The binder covers a mostly helical surface, rich in charged side chains, on an MbcA/ParS/Xre antitoxin family protein from Sphingomonas.

Target sequence: MKNTKHDAANVLSMVQPRFGSAERARIWYEEELIPGFDKRTARQMIHEGRGAEVLDYLAAIDSGIYA

The starting binder is an antibody Fv: VH: EVQLVESGGGLVKPGGSLRLSCAASGFTFSDYDMNWVRQAPGKGLEWVSYISQTGSTIYYADTVKGRFTISRDNAKNSLYLQMNSLRAEDTAVYYCARLNSRKPVWGQGTTVTVSS VL: DIVMTQSPDSLAVSLGERATINCKSSQSLLLKGIGKNDATWFQQKPGQPPKLLIYWGSNRASGVPDRFSGSGSGTDFTLTISSLQAEDVAVYYCQNYLDVPYTFGQGTKLEIK

This is the structural model for those sequences.
Amino acid sequence: MKNTKHDAANVLSMVQPRFGSAERARIWYEEELIPGFDKRTARQMIHEGRGAEVLDYLAAIDSGIYA
Amino acid sequence: EVQLVESGGGLVKPGGSLRLSCAASGFTFSDYDMNWVRQAPGKGLEWVSYISQTGSTIYYADTVKGRFTISRDNAKNSLYLQMNSLRAEDTAVYYCARLNSRKPVWGQGTTVTVSS
Amino acid sequence: DIVMTQSPDSLAVSLGERATINCKSSQSLLLKGIGKNDATWFQQKPGQPPKLLIYWGSNRASGVPDRFSGSGSGTDFTLTISSLQAEDVAVYYCQNYLDVPYTFGQGTKLEIK
Repeated sequence: MKNTKHDAANVLSMVQPRFGSAERARIWYEEELIPGFDKRTARQMIHEGRGAEVLDYLAAIDSGIYA
Repeated sequence: EVQLVESGGGLVKPGGSLRLSCAASGFTFSDYDMNWVRQAPGKGLEWVSYISQTGSTIYYADTVKGRFTISRDNAKNSLYLQMNSLRAEDTAVYYCARLNSRKPVWGQGTTVTVSS
Repeated sequence: DIVMTQSPDSLAVSLGERATINCKSSQSLLLKGIGKNDATWFQQKPGQPPKLLIYWGSNRASGVPDRFSGSGSGTDFTLTISSLQAEDVAVYYCQNYLDVPYTFGQGTKLEIK
């Protein structure tokens, strides 16, 4: 089983509270470039096998490291 | 205006080679993954290849793996498909595509005919 | 690879009547966590590239008439045209957009009866 679907579900579950809707979270996931990832969206990172880096980034935001 | 324009199609004999180009305009090309999709005469759409925005990740359909090479030049806003060892079943219209859930962009297609 | 299977291969429907096209995927296209499916529907007329109709299984794309609707979830998806118009004569494709390869259904040719 590929990790892509599992990583995508984890990323979306982590960001949905920030946006308050599944639709906004999905738009972020596919369309928004993430700071510090060389102009990549979360979806692009996951397709490149770099989903763990996105999860670490989200965890760091939650802890205030990038704040 | 967002556009993709393919070129480089033509008639080629089996075993030959051809290089397709796709010129992008109206959007930041380097922000997007790109794809080639083909359609044989009277047949359905077949996904051919994917390349990530930096070119670090590439996938091919099994039917073309080892014979086709996708590449991109972000400085020139261009996507390429090098097609080697061409076969009659590669005859198709080849579309350059920015696939995206809400806002896909397709080129007009360029025709490749592989015939003796 | 995710296999997309459409039915029927062709369909003839009278003007003003309902047309229904089905698509089945070999794997679920549902993204858990947000309840959205990565299933896409395209319309293609002769000599033209595909045109987006439906994204995320059920969301109508900008400029697409209200008579087009998408439904279904997981592995079973349906495109419905509630009142067929002459300009709807086309080939319709479903597509997996969950993961590469981004595979297409074989297409359904829609004609006026």

The prefixes H: and L: mark the binder's heavy and light chains, and unprefixed residues belong to the target. Numbering runs sequentially along each chain, not by an antibody scheme. All structures are computed, and each substitution's effect is inferred from the predicted interface rather than measured. Every step starts from the baseline, the best design so far, and is compared with it.

Problem: H:T57 lightly brushes H47 and E48, and its CDR-H2 neighbour H:Y59 grazes H47. What does H:T57→S/H:Y59→I do?

Solution: The predicted effect is negative, and the starting design remains the baseline. The variant cannot be placed reliably on the target, and such faint original contacts do not explain why.

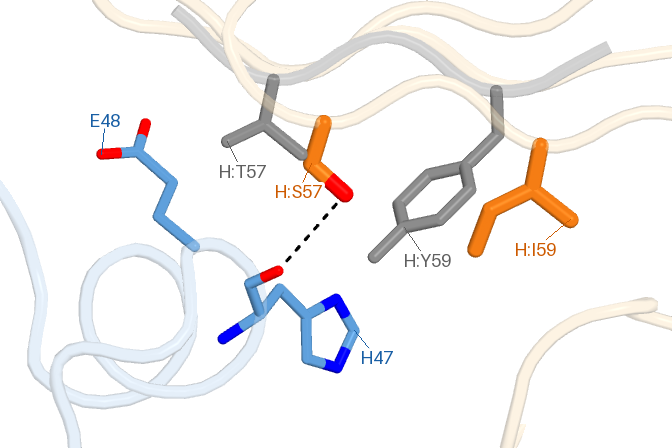
H:T57→S/H:Y59→I, with old side chains in gray, new ones in orange, and target residues H47 and E48 in blue. Throughout, dashed lines are the polar contacts of just the one model drawn; a bond that most other predictions lack is treated as absent in the text.

Problem: H:Q53 in CDR-H2 hydrogen-bonds to Q44 and the K39 backbone. H:R102 in CDR-H3 lies against I27 and forms a salt bridge with E31, while L:L31 in CDR-L1 rests on L12. How does H:Q53→Y/H:R102→N/L:L31→F fare?

Solution: This step has a negative predicted effect and is dropped. No dependable complex emerges. Removing the charge that pairs with E31 may contribute, but three contact residues change at once.

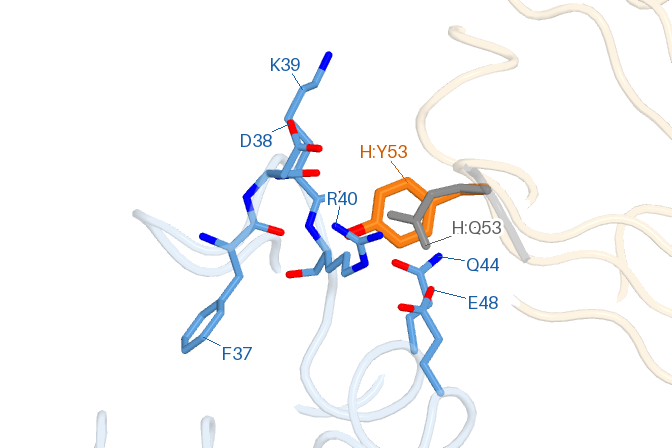
H:Q53→Y laid onto the earlier design's pose, near K39, R40 and Q44.

Problem: H:S52 sits against E48, L:D38 forms salt bridges with R26 and R43, and L:Y102 hydrogen-bonds to R43 and H47. What follows from H:S52→I/L:D38→Q/L:Y102→D?

Solution: The baseline stays, as the predicted effect is negative. The variant's position is uncertain. One plausible cost is that neutral glutamine cannot balance two arginines as aspartate does.

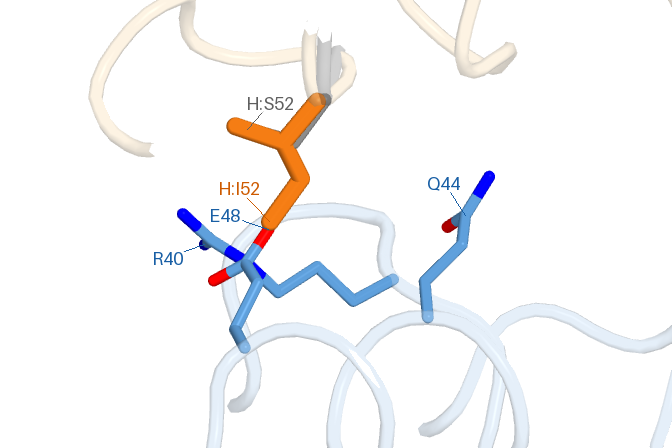
H:S52→I laid onto the earlier design's pose, beside R40, Q44 and E48.

Problem: H:N100 in CDR-H3 just reaches E30, and L:K32 in CDR-L1 has no lasting target contact. What comes of H:N100→L/L:K32→D?

Solution: The predicted effect is strongly positive, and both substitutions enter the baseline. H:L100 lies against E30 and E31, while L:D32 grazes A9. Elsewhere, H:S30 gains a hydrogen bond to K39 and H:Y50 one to Q44, though bonds from H:D31 to Q44 and L:Y102 to H47 disappear. Leucine probably suits the nonpolar stems of the glutamates, but neither substitution is tested alone.

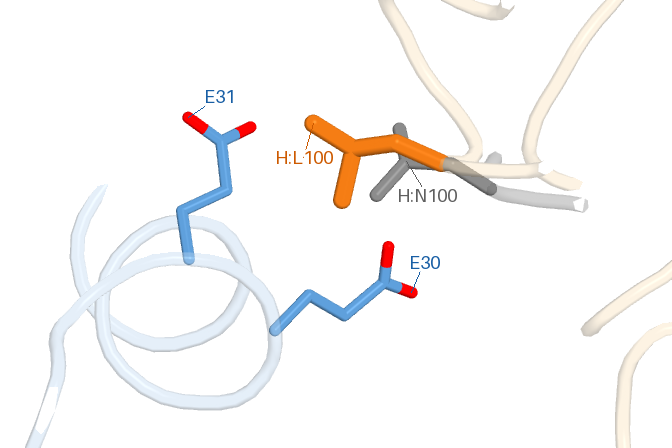
H:N100→L beside E30 and E31.

Problem: L:S28 and L:K36 skim K5 and R26, respectively. L:D99 in CDR-L3 forms a salt bridge with K2 and a hydrogen bond with T4. What happens with L:S28→Q/L:K36→D/L:D99→Y?

Solution: A negative effect is predicted, so none is kept. L:Q28 and L:D36 make no stable contact, and L:Y99 leans on K5. That packing may be a poor exchange for the aspartate's polar bonds.

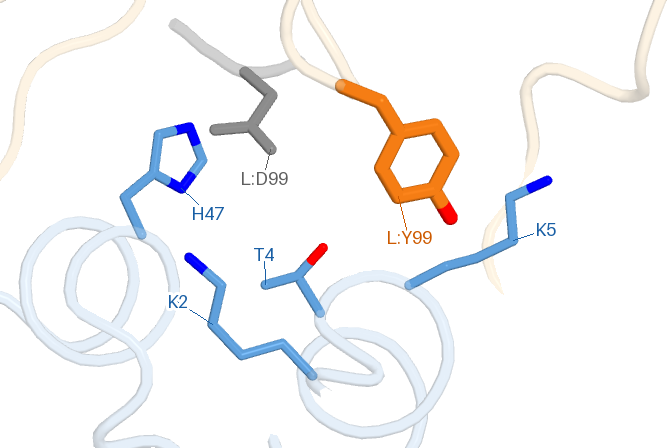
L:D99→Y with K2, T4, K5 and H47.

Problem: H:S101 in CDR-H3 hydrogen-bonds to E30. So does L:W56 in CDR-L2, whose ring spans E23, R26, I27 and E30. How does H:S101→H/L:W56→D compare?

Solution: Its predicted effect is negative, leaving the baseline unchanged. H:H101 presses against R26 and E30. L:D56 pairs with R26 but sits near the like charge of E23. The new salt bridge seems not to replace the ring's broad coverage.

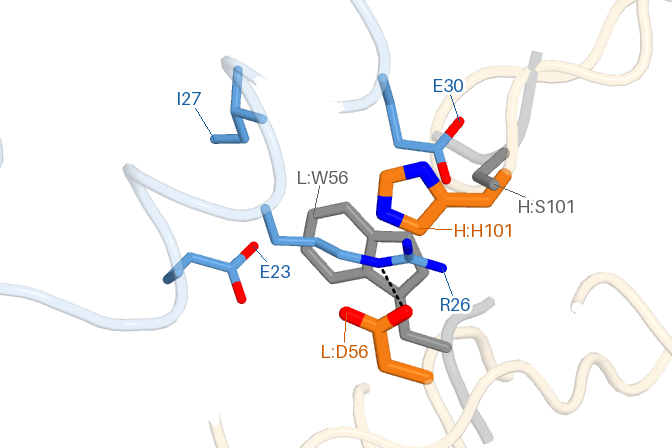
H:S101→H/L:W56→D among E23, R26, I27 and E30.

Problem: In CDR-L1, L:L31 rests on L12 and R26, and L:G33 brushes A9, L12, S13 and Q16. What does L:L31→M/L:G33→E bring?

Solution: The predicted effect is about neutral, and the baseline is retained. L:M31 contacts A8, R26 and Y29, L:E33 contacts A9 and S13, and the salt bridge from L:D99 to K2 is lost. Flexible, nonpolar methionine appears to be an acceptable stand-in for leucine.

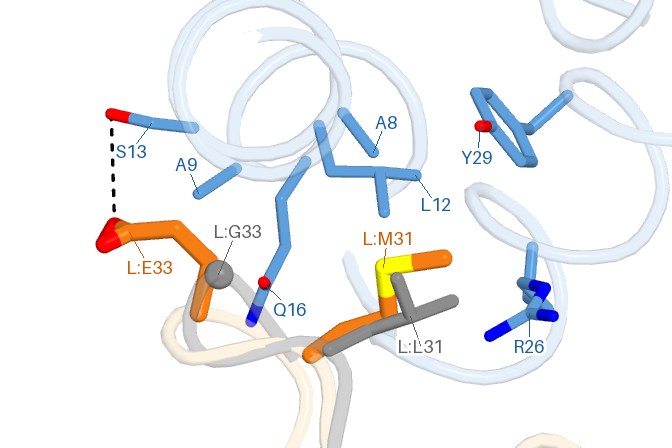
L:L31→M/L:G33→E near A8, A9, L12, S13, R26 and Y29.

Problem: H:D31 in CDR-H1 touches L33 and forms a salt bridge with K39, while L:L31 meets L12 and R26. What is the result of H:D31→E/L:L31→F?

Solution: The pair is discarded with a strongly negative predicted effect. No reliable binding arrangement is found. Charge and nonpolar character are preserved, so the larger side chains may fit poorly at either site.

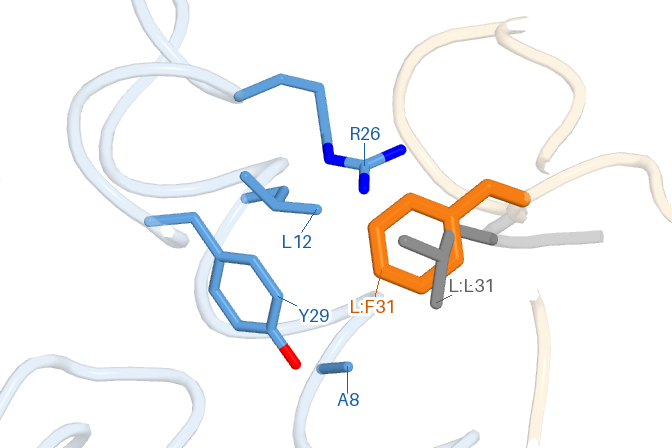
L:L31→F with A8, L12, R26 and Y29.

Problem: With H:S101 bonded to E30 and L:L31 set against L12 and R26, what does H:S101→R/L:L31→A do?

Solution: A large negative effect is predicted, and the baseline holds. The complex is too uncertain for contacts to be read. Arginine might crowd its site despite complementing the charge of E30, and alanine offers less nonpolar surface than leucine.

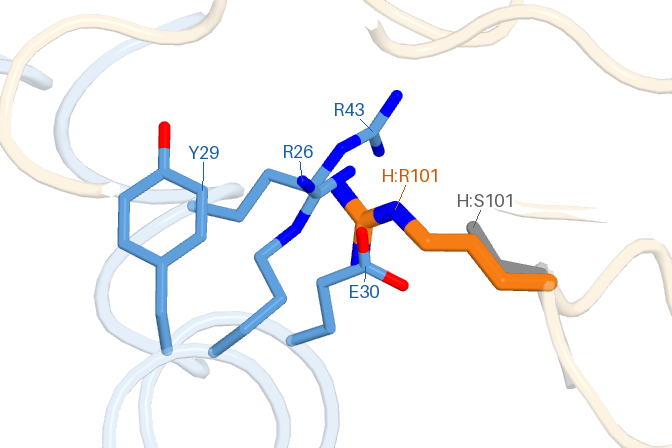
H:S101→R laid onto the earlier design's pose, near R26, Y29, E30 and R43.

Problem: H:T57 now lies against E48 and hydrogen-bonds to it, and H:S101 bonds to E30. How does H:T57→P/H:S101→F turn out?

Solution: Here the predicted effect is strongly negative, and neither is carried forward. The variant has no trustworthy placement. Proline removes a hydroxyl and constrains the backbone, while phenylalanine may be too bulky beside E30.

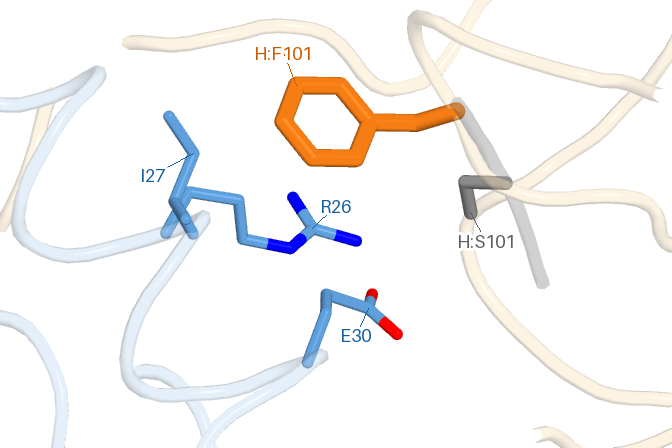
H:S101→F beside R26, I27 and E30.

Problem: In CDR-H1, H:S30 hydrogen-bonds to K39, and H:D31 pairs with that lysine while touching L33. What about H:S30→W/H:D31→V?

Solution: The step is set aside, its predicted effect being strongly negative. H:W30 lies against K39, and H:V31 touches L33 and bonds to Q44 through its backbone. H:Y50 and H:Q53 lose their hydrogen bonds to Q44. Nonpolar side chains probably serve this polar patch less well.

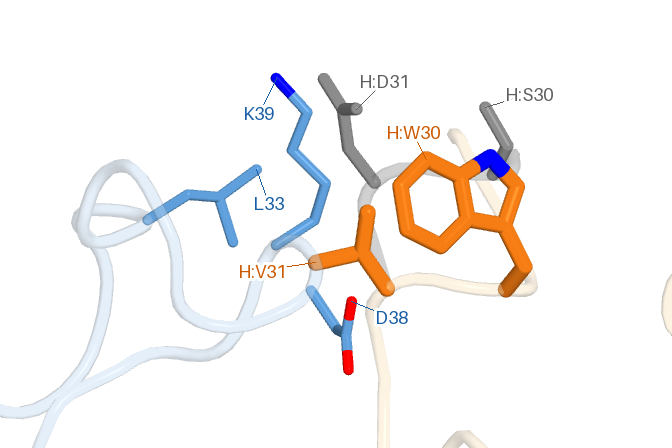
H:S30→W/H:D31→V near L33, D38 and K39.

Problem: L:L31 contacts L12 and R26, and L:N37 in the same loop only grazes R26. What follows from L:L31→A/L:N37→D?

Solution: The predicted effect is negative by a wide margin, so the baseline stands. No convincing complex is modelled. Both steps with alanine at L:31 end this way, suggesting that leucine's bulk matters, although neither isolates it.

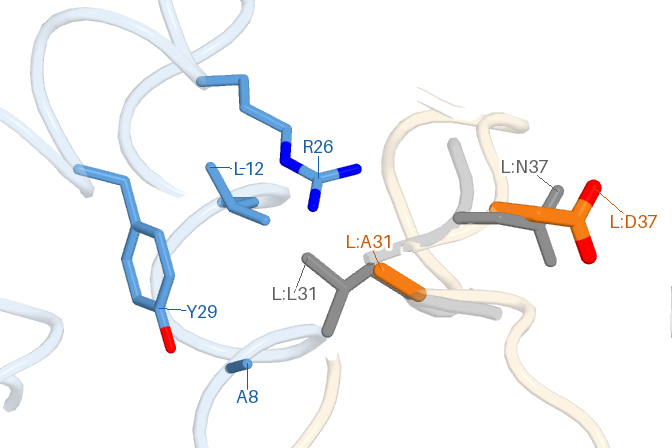
L:L31→A/L:N37→D with A8, L12, R26 and Y29.

Problem: H:S101 bonds to E30. In CDR-L1, L:I34 nestles against L12, A22 and R26, and L:K36 skims R26. What comes of H:S101→G/L:I34→V/L:K36→S?

Solution: Together they have a positive predicted effect and become the baseline. H:G101 only brushes E30, which gains a hydrogen bond from L:Y97. L:V34 keeps the isoleucine's partners and adds Q16, while L:S36 hydrogen-bonds to R26. Glycine may leave useful room, consistent with the setbacks involving larger residues there, and removing a positive charge near R26 may also help.

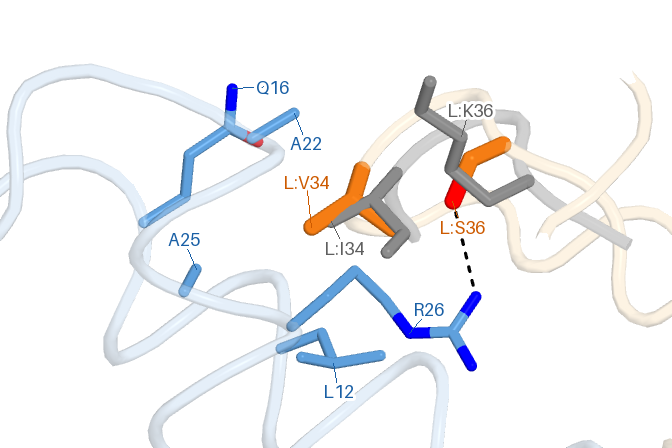
L:I34→V/L:K36→S among L12, Q16, A22 and R26.

Problem: H:Y59 now hydrogen-bonds to K2, and L:S28 bonds to K5 through both backbone and side chain. How does H:Y59→S/L:S28→T fare?

Solution: Essentially no change is predicted, and the pair is not adopted. H:S59 makes no lasting contact, L:T28 merely grazes K5, and L:L30 loses its backbone bond to K5. These bonds near the target's N-terminus apparently contribute little.

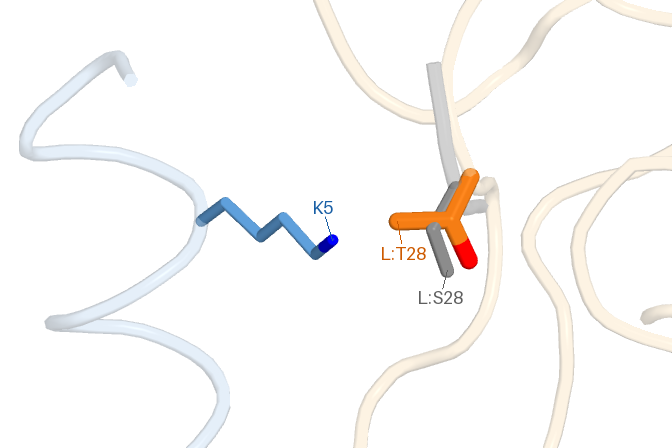
L:S28→T beside K5.

Problem: L:W56 covers E23, R26, I27 and E30 and bonds to E30, while L:N59, also in CDR-L2, just reaches E23. What does L:W56→D/L:N59→K do?

Solution: The predicted effect is negative, so both are dropped. L:D56 forms a salt bridge with R26 but lies near the negative E30, and L:K59 hardly engages E23. Hydrogen bonds from L:S36 to R26 and L:Y97 to E30 vanish. Lost ring packing and charge repulsion are likely costs.

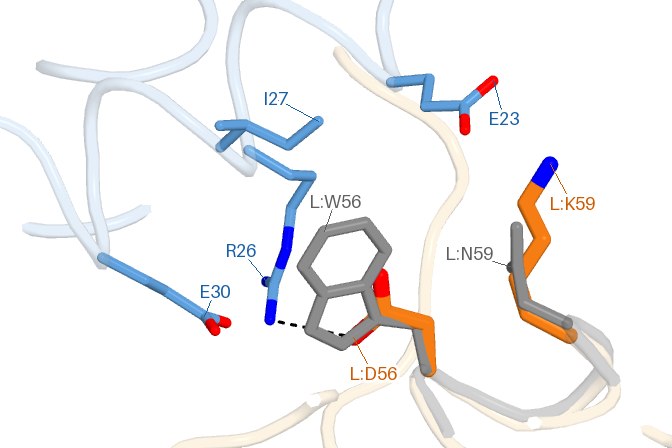
L:W56→D/L:N59→K near E23, R26, I27 and E30.

Problem: H:T54 in CDR-H2 makes glancing contact with R40, as L:N59 does with E23. What happens with H:T54→S/L:N59→T?

Solution: A positive effect is predicted, and both join the baseline. H:S54 hydrogen-bonds to R40, L:T59 has no persistent contact, and L:L31 no longer rests on R26. Serine may orient its hydroxyl more freely, though the substitutions' contributions cannot be separated.

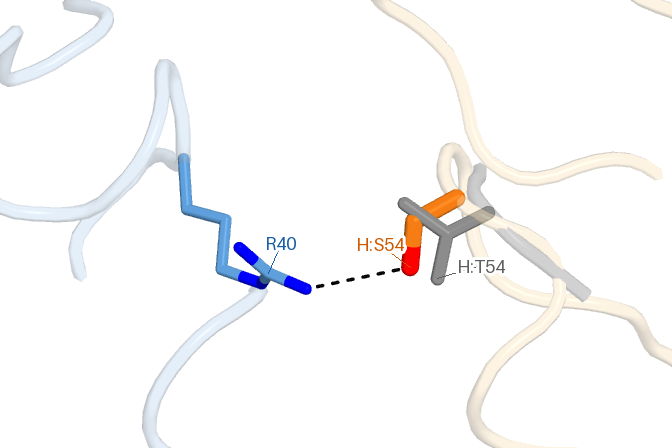
H:T54→S beside R40.

Problem: H:D31 now touches L33 and bonds to Q44 through its backbone. L:W56 still spans E23, R26, I27 and E30, bonding to E30. How does H:D31→S/L:W56→K compare?

Solution: With a strongly negative predicted effect, it leaves the baseline in place. H:S31 keeps the backbone bond but loses L33. L:K56 forms a salt bridge with E23 and touches R26, giving up I27 and E30. Neither charge tried at L:56 seems able to replace the ring.

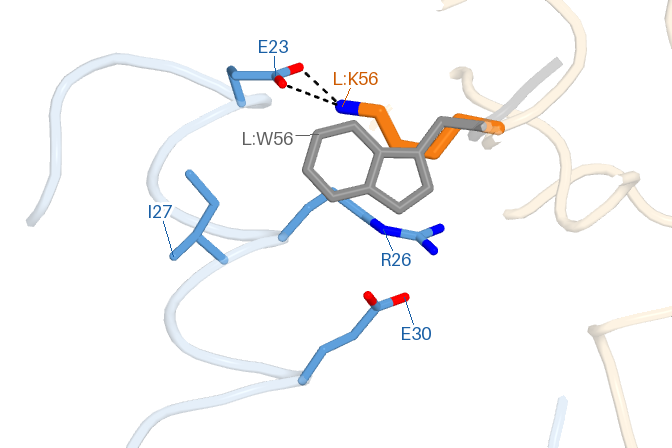
L:W56→K with E23, R26, I27 and E30.

Problem: H:S54 hydrogen-bonds to R40. L:Y97 in CDR-L3 lies against E30 and R43, bonding to E30 by its side chain and R43 by its backbone. What does H:S54→P/L:Y97→F bring?

Solution: Its predicted effect is negative, and it is not kept. H:P54 rests against D38 and R40, while L:F97 retains only the backbone bond. Each substitution removes a bonding hydroxyl, which probably outweighs hydrogen bonds and a salt bridge gained elsewhere.

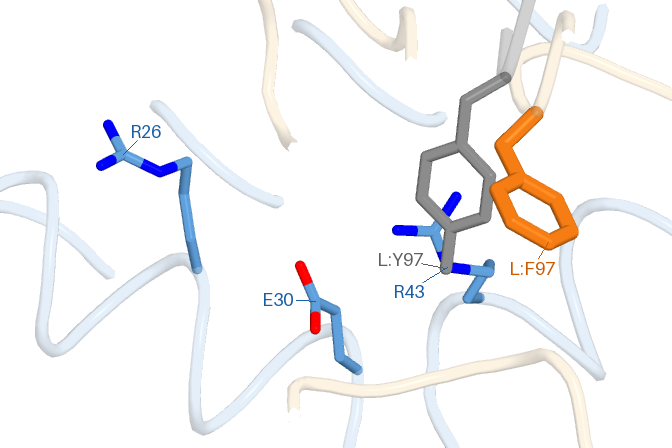
L:Y97→F near R26, E30 and R43.

The best design overall carries H:T54→S/H:N100→L/H:S101→G/L:K32→D/L:I34→V/L:K36→S/L:N59→T. Their combined predicted effect is strongly positive relative to the start, and the interface is modelled with moderate confidence.

Final sequence: VH: EVQLVESGGGLVKPGGSLRLSCAASGFTFSDYDMNWVRQAPGKGLEWVSYISQSGSTIYYADTVKGRFTISRDNAKNSLYLQMNSLRAEDTAVYYCARLLGRKPVWGQGTTVTVSS VL: DIVMTQSPDSLAVSLGERATINCKSSQSLLLDGVGSNDATWFQQKPGQPPKLLIYWGSTRASGVPDRFSGSGSGTDFTLTISSLQAEDVAVYYCQNYLDVPYTFGQGTKLEIK

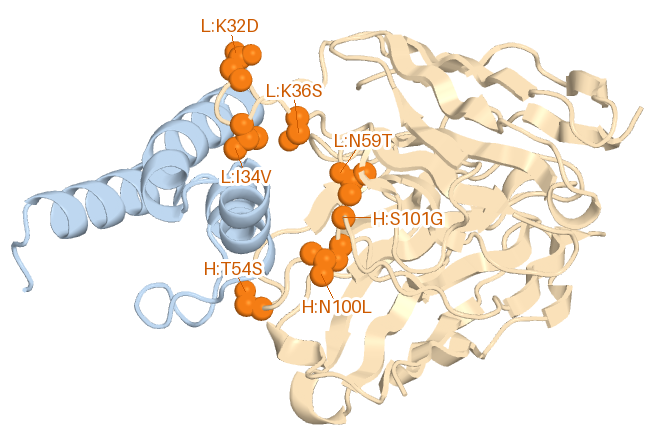
The whole final complex, with the target in pale blue, the binder in pale orange, and side chains that differ from the start as orange spheres.

Along the helix from E23 to E31, the predictions favor broad packing supported by polar bonds: tryptophan at L:56, tyrosine at L:97 and leucine at H:100, with a small residue at H:101. In the favored design, H:R102 pairs with E31, while L:D38 and L:S36 engage R26. Near L12, medium-sized nonpolar side chains are preferred, such as leucine or methionine at L:31 and valine at L:34. Around K39, R40 and Q44, the predictions favor polar partners, namely H:D31, H:Q53 and H:S54.

Because every step combines substitutions, these preferences remain inferences. The predictions argue against a charge at L:56, bulk at H:101, alanine or phenylalanine at L:31, replacing the aspartates at H:31, L:38 or L:99, and removing the hydroxyls that face R40 and E30.